# Fitting a nanobody to small, acid-soluble spore protein I

A helical surface that mixes oily and polar side chains poses a double problem. A binder can gain by covering the hydrophobic groups, but any amide or charge it buries along the way needs a partner to replace the lost water. The target here, small, acid-soluble spore protein I from the Terrabacteria group, presents such a surface to a 118-residue nanobody.

Target sequence: MDINIRNAIIENFKNSSNEELHQTINEAISSSQEKTLPGLGVFLELVWSSSSSEERIHLVSKLSTALKK

Starting nanobody: QVQLQESGGGLVQPGGSLRLSCAASGSISSSMTMGWYRQVPGKERELVATILGSGTTSFADSARGRFTISRGNAKNTVYLQMNNLKPEDTAVYYCWSMDLMKGGDDTWGQGTQVTVSS

This is the structural model for those sequences.
């Protein structure tokens, strides 16, 4: 039996404050470890799934700008 | 990186109880999950119980109803309370941890022997 990491992340953070989520994201990014990419990916998936069409357009615009730097 | 140290193992009669402890040292984060695996010689380690940073617990079918898992007040210690022990619970019990944000990067303790025998 193996742990389901996507579901564990969701359950672990579902009652977290915005401050705790902000800190978690900052720590994952500042570590520069590729091992944090799946966890950040789960967070992005959740944001995308809960976003409206207009919000998704905005997200893609920001991503496109960041990729051109 | 965390380091894990187990204690509390020993010899107990069938139907008896033991409480295992695991002390974590090093950096503890809110994404750190902890738990217990066990291993019978010649077999692979199997998951027994997990506890998330949120406090949510999960158990293997063989442990459900007989074992409980909890964190200490400082959250750097995890306990496995094992009740109504059976001979098939005989194994080396390993404390385990994983940072969920770094999935697949496990940390293991050295193990503590639990023997359930008449």
């Amino acid at each position: 039996m193996d742990i389901n990491i996507r579901n564990a992340i969701i359950e672990n953070f579902k009652n977290s404050s915005n401050e705790e989520l902000h800190q978690t994201i900052n720590e994952a990014i500042s570590s520069s470890q590729e091992k944090t990419l799946p966890g950040l990916g789960v967070f992005l998936e959740l944001v995308w799934s809960s976003s409206s069409s207009e919000e998704r357009i905005h997200l893609v615009s920001k991503l496109s700008t960041a990729l051109k730097k | 990186q965390v380091q894990l140290q187990e204690s509390g193992g020993g010899l107990v009669q069938p139907g008896g109880s033991l409480r295992l402890s695991c002390a974590a040292s090093g950096s503890i984060s809110s994404s750190m999950t902890m738990g217990w695996y066990r291993q019978v010689p010649g077999k692979e380690r199997e998951l027994v119980a997990t506890i998330l940073g949120s406090g949510t617990t999960s158990f293997a079918d063989s442990a459900r109803g007989r074992f409980t898992i909890s964190r200490g007040n400082a959250k750097n210690t995890v306990y496995l309370q094992m009740n109504n022990l059976k001979p098939e619970d005989t194994a080396v019990y390993y404390c385990w941890s994983m940072d969920l944000m770094k999935g697949g990067d496990d940390t293991w303790g050295q193990g503590t022997q639990v023997t359930v025998s008449s």

All structures and outcomes here are computed, not measured. Residues are numbered sequentially along each chain, without an antibody numbering scheme. Mutations are always in the binder, and each mutant is built from and compared with the incumbent, the best design so far.

At the start, the binder's CDR2 loop lies against target A8, E11 and N12. Its CDR3 loop covers a hydrophobic patch around target F13 and reaches target K35.

## CDR2 and CDR3 on the target's helices

The first mutant carries L52Y and T56S, and the predicted effect is positive. Binder Y52 covers target A8, E11 and N12, as leucine did, while S56 keeps the hydrogen bond to target E11 and adds one to K14. Binder S54 now bonds to the backbone of target E11 and N12, and binder G103 to that of K35. A broad ring beside a small hydroxyl may seat the loop better, though their contributions cannot be separated. This becomes the incumbent.

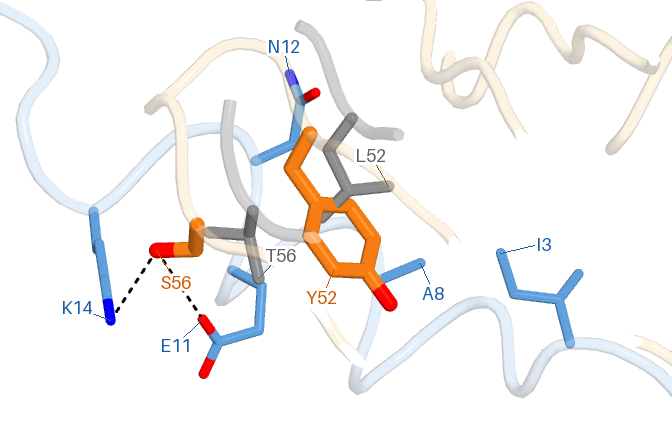
L52Y and T56S near target A8, E11, N12 and K14, with old side chains in gray, new ones in orange and target residues in blue. These views use one predicted model apiece and draw its polar contacts as dashes; a bond that most other predictions lack is treated as absent in the text.

Combining T50V, S56F and K102Y is expected to hurt. In the incumbent, binder T50 only grazes target I3, S56 bonds to target E11 and K14, and K102 rests on target K35. Phenylalanine cannot make serine's hydrogen bonds, which is one possible cost, but the mutant has no reliable pose in which to check this.

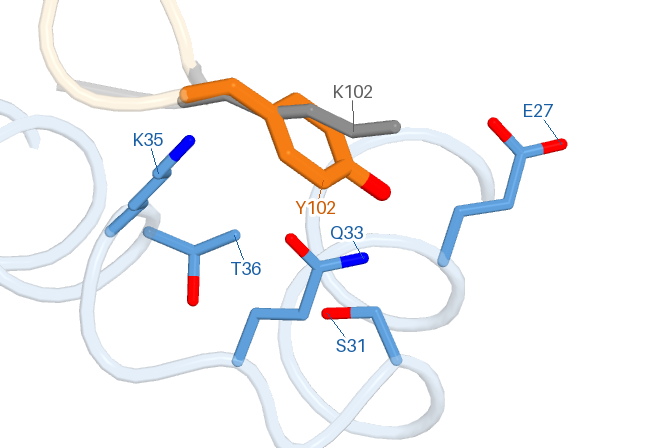
K102Y beside target Q33, K35 and T36.

With Y52L and M101L, the nanobody is predicted to bind more weakly. Binder L52 touches the same residues as tyrosine, but the neighboring S54 and S56 revert toward their starting contacts. Binder L101 keeps target F13, G39 and F43 and picks up I9, yet loses T24 and L40. Methionine's longer, unbranched chain may follow this patch better.

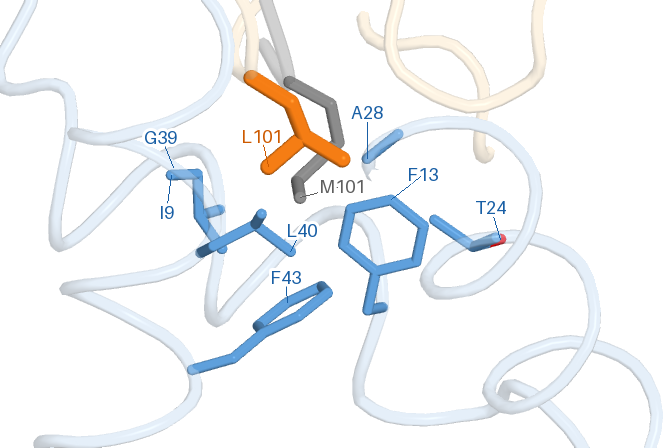
M101L among target I9, F13, T24, G39, L40 and F43.

The pair Y52I and G103F is predicted to be very damaging. No dependable pose emerges to compare with the incumbent, where binder Y52 lies on the target's first helix and G103 makes a backbone bond to target K35. Isoleucine branches close to the backbone and may fit poorly in place of a flat ring, but the phenylalanine could also be responsible.

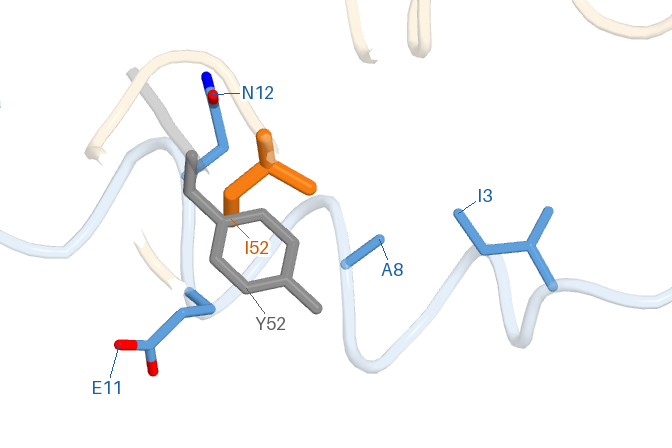
Y52I near target A8, E11 and N12.

## CDR1 and CDR3 around the hydrophobic surface

Next come S30I, M98W and G103Y, which together are predicted to be advantageous. Binder I30 keeps its backbone bond to target N12 and adds packing on F13 and E20. Binder W98 extends methionine's coverage of target I3 and I5 to M1. Binder Y103 retains the backbone bond to target K35 and lays its ring on I5 and P38, while framework Y37 gains a hydrogen bond to target D2. The likely benefit is more buried nonpolar surface with the backbone bonds intact. All three mutations enter the incumbent.

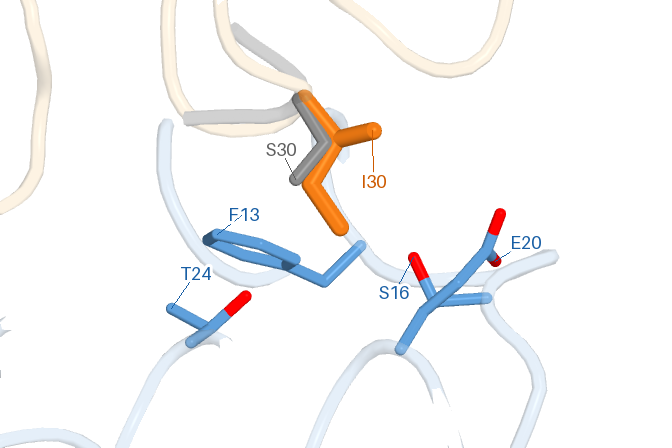
S30I beside target F13, S16, E20 and T24.

Y52L with G104L has a strongly negative predicted effect. Binder L104, like the glycine before it, scarcely reaches target M1, so its bulk buys little. Binder L52 loses target A8, S54 gives up its bonds to the target backbone, and S56 loses its bond to target K14. A similar rearrangement accompanied the earlier Y52L, suggesting that the ring helps position its neighbors.

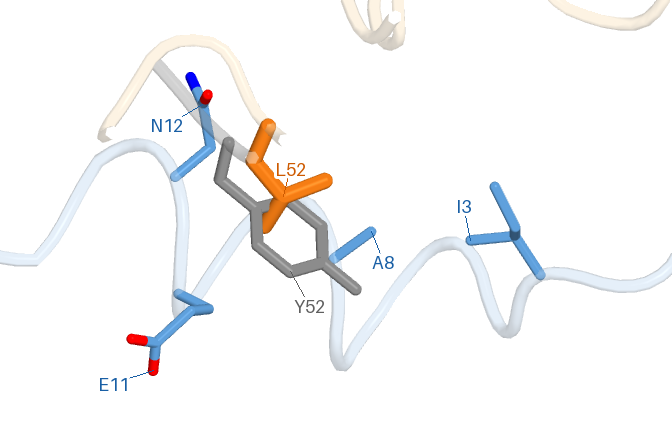
Y52L facing target A8, E11 and N12.

A mutant with T33R and Y103K is predicted to bind far more weakly. Binder R33 only brushes target A8 and N12, hardly more than threonine did. Binder K103 keeps target P38 and the backbone bond to K35 but loses I5. Binder Y37 and W96 also let go of target D2 and I3. Lysine probably makes a poor cover for this nonpolar spot, and its charge may be unwelcome near target K35.

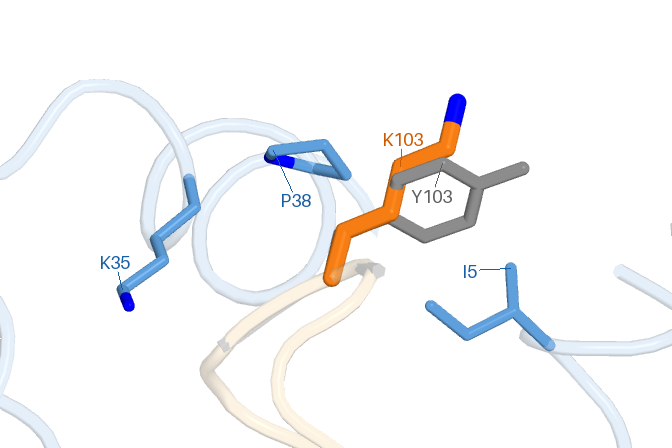
Y103K near target I5, K35 and P38.

## The polar stretch around target N12

Introducing G53R, S54D and S56Y is expected to hurt. Binder R53 keeps glycine's backbone bond to target N12, adds a hydrogen bond to S16 and forms a salt bridge with E20. However, binder D54 loses serine's bonds to the backbone of target E11 and N12, and Y56 merely leans on E11 where serine bonded to E11 and K14. An exposed salt bridge competes with water and may not repay those losses.

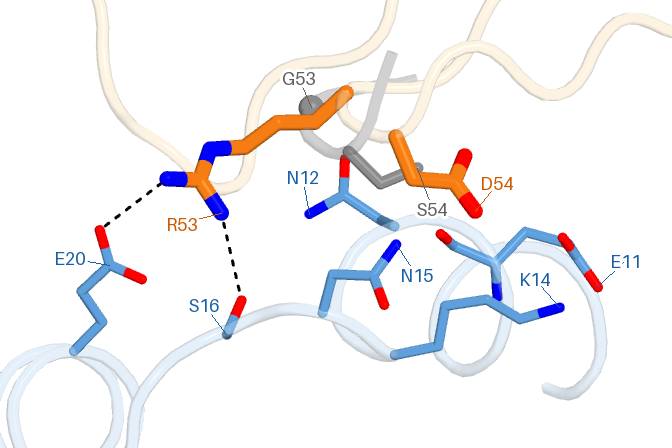
S54D and G53R near target E11, N12, K14, S16 and E20.

For S56L with L100M, the predicted effect is strongly negative. Binder M100 covers target A8, I9 and N12 just as leucine did. Binder L56 rests against target K14 but has no hydroxyl to bond with it or with E11. Elsewhere, binder T33 gains a bond to target N12 and Y37 loses target D2. The missing hydroxyl is a plausible cause, although methionine's flexibility could also carry a cost.

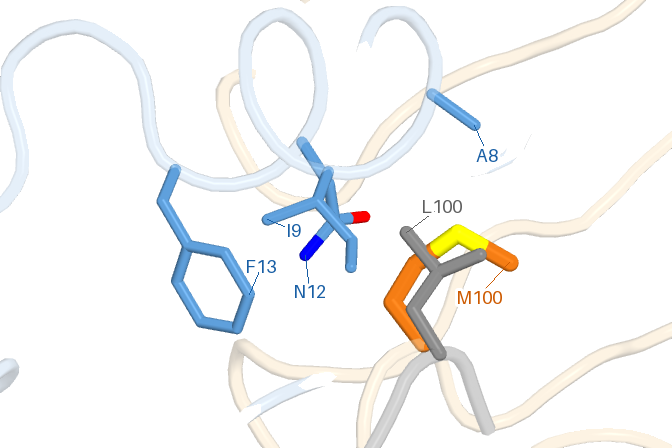
L100M against target A8, I9, N12 and F13.

T33N, S56Y and M101N together are predicted to be highly damaging, and the complex cannot be placed with confidence. Binder T33 had little contact to lose, whereas S56 bonded to target E11 and K14, and M101 sat among target F13, L40 and F43. A short polar amide would be costly to bury in that oily patch, though this mutant does not isolate it.

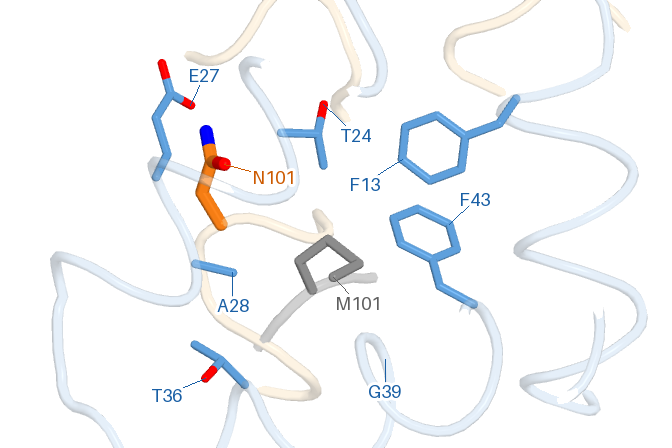
M101N, with the mutant laid onto the incumbent's pose, near target F13, T24, G39 and F43.

The combination of G53S and S58E is expected to help. Binder S53 makes the same backbone bond to target N12 as glycine. Binder E58 just reaches target D2, I3 and N7, where serine had no steady contact. Binder S56 gains packing on target E11, while S54 loses packing on N12. These small shifts do not explain the gain, though replacing glycine might steady the loop. Both mutations are carried forward.

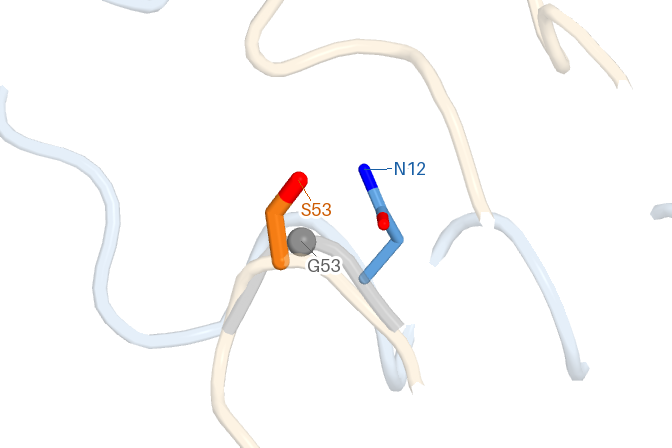
G53S next to target N12.

## The loops between target E11 and K35

Y52I paired with Y103D is expected to hurt badly. It removes the binder rings that cover target A8, E11 and N12 on one side and I5 and P38 on the other, and no trustworthy pose results. Aspartate might seem a match for target K35, but binder position 103 bonds to that residue through the backbone, and its side chain faces nonpolar surface.

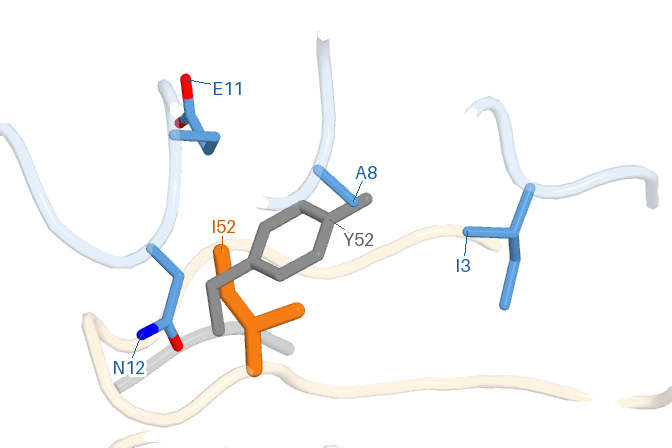
Y52I alongside target I3, A8, E11 and N12.

Y52L and D105E give a mutant predicted to bind much more weakly. Binder E105 preserves aspartate's packing and salt bridge with target K35. Binder L52 again loses target A8, S56 loses its bond to target K14, and framework L47 leaves target I3. The visible losses point toward position 52, without ruling out a cost from the longer acid.

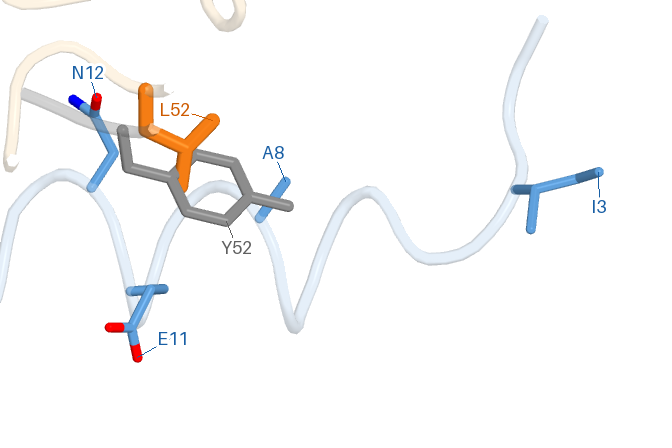
Y52L beside target I3, A8, E11 and N12.

The predicted effect of S31P with S54M is sharply negative. In the incumbent, binder S31 only skims target N12, F13 and T24, while S54 bonds to the backbone of target E11 and N12. Proline could distort CDR1, and methionine could crowd the close approach of CDR2. The mutant's pose is too uncertain to tell these apart.

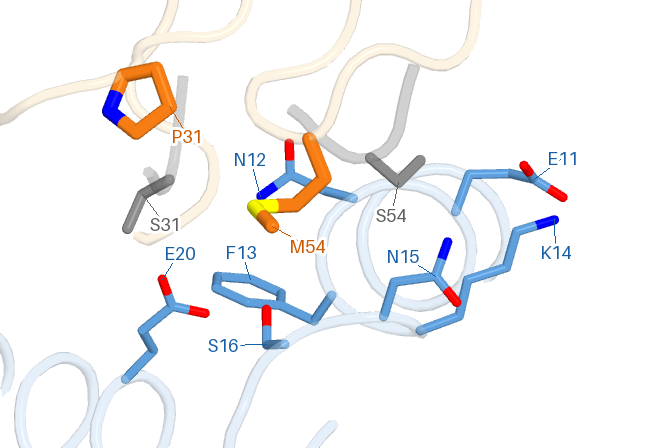
S54M and S31P near target E11, N12, F13 and K14.

Y52W together with S56Y is predicted to be severely damaging. Binder W52 still covers target A8, E11 and N12. Binder Y56 keeps the packing on target E11 but loses the bonds to E11 and K14, and L47 loses target I3. Tyrosine's hydroxyl probably sits too far from the backbone to stand in for serine's, so tryptophan cannot be judged on its own.

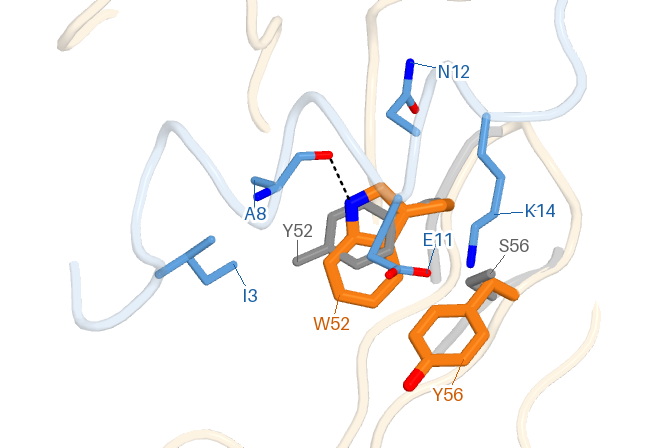
Y52W and S56Y near target A8, E11, N12 and K14.

Changing CDR3 with M101L and K102N is expected to hurt greatly. The incumbent's M101 spans target F13, T24, G39, L40 and F43, and its K102 lies against target K35. Both replacements have less reach, which may matter here, but without a credible pose the lost contacts are unknown.

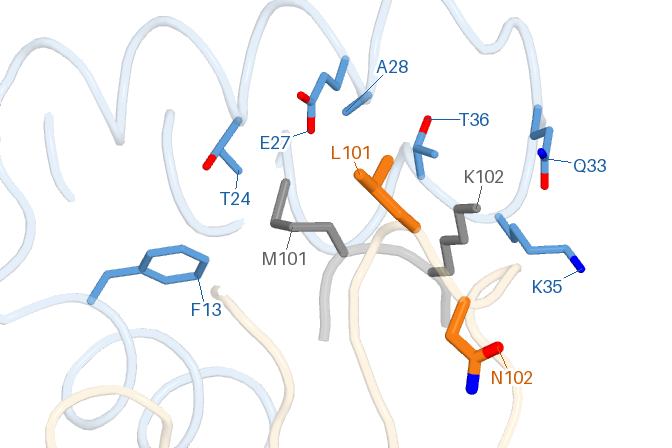
M101L and K102N, with the mutant laid onto the incumbent's pose, near target F13, T24, K35 and T36.

Y52L and M101L, now made on the current incumbent, are predicted to weaken binding greatly. Earlier this pair kept a pose, with binder L101 missing target T24 and L40 and the CDR2 bonds rearranged. This time no pose is convincing and the penalty is larger, so the cost of the same mutations appears to depend on the surrounding sequence.

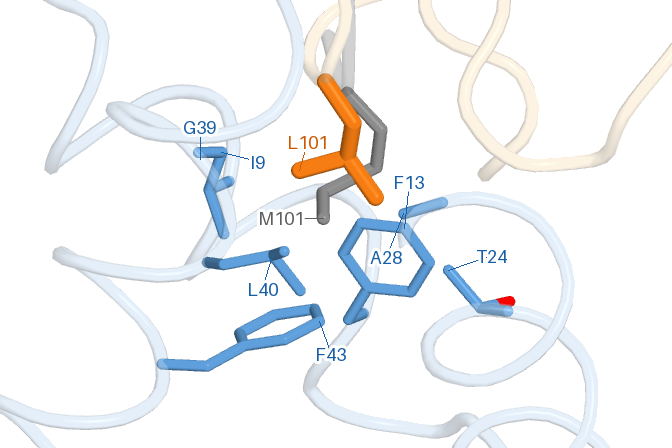
M101L near target F13, T24, L40 and F43.

## The whole interface

The best design is the incumbent carrying S30I, L52Y, G53S, T56S, S58E, M98W and G103Y. Its modelled interface is confident, and it is predicted to bind much more tightly than the starting nanobody.

Final nanobody: QVQLQESGGGLVQPGGSLRLSCAASGSISISMTMGWYRQVPGKERELVATIYSSGSTEFADSARGRFTISRGNAKNTVYLQMNNLKPEDTAVYYCWSWDLMKYGDDTWGQGTQVTVSS

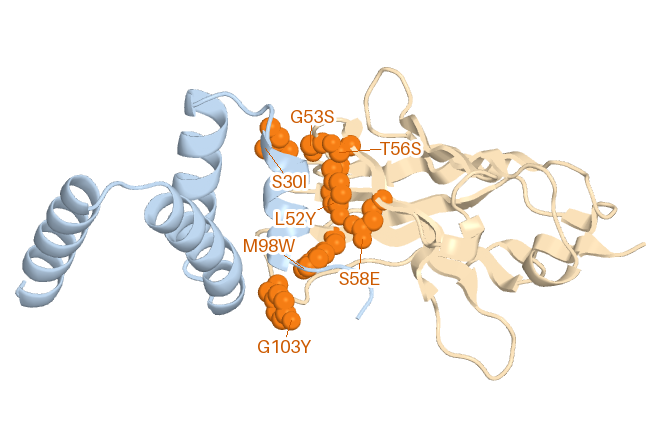
The final complex, with the target in pale blue, the binder in pale orange and side chains that differ from the start as orange spheres.

Because every mutant combines mutations, preferences at single positions remain inferences. Along target A8, E11, N12 and K14, the predictions favor tyrosine at binder position 52 and small hydroxyl side chains at 53, 54 and 56. Binder positions 30 and 53 bond to target N12 through the backbone, S54 bonds to the target's backbone, and S56 bridges target E11 and K14.

On the hydrophobic surface, the predictions favor long, flexible M101 in the patch of target F13, L40 and F43, with L100 on target A8 and I9. They also favor aromatic cover from W96, W98 and Y103 across target I3, I5 and P38. At the edges, binder I30 rests on target E20, K102 packs on target K35, and D105 supplies that lysine's countercharge.

The predictions disfavor combinations that put leucine or isoleucine at binder position 52, bulky residues at 56, an acid or methionine at 54, leucine or asparagine at 101, or a charge at 103. Overall, they favor adding nonpolar cover where it leaves the hydrogen bonds around target N12 in place.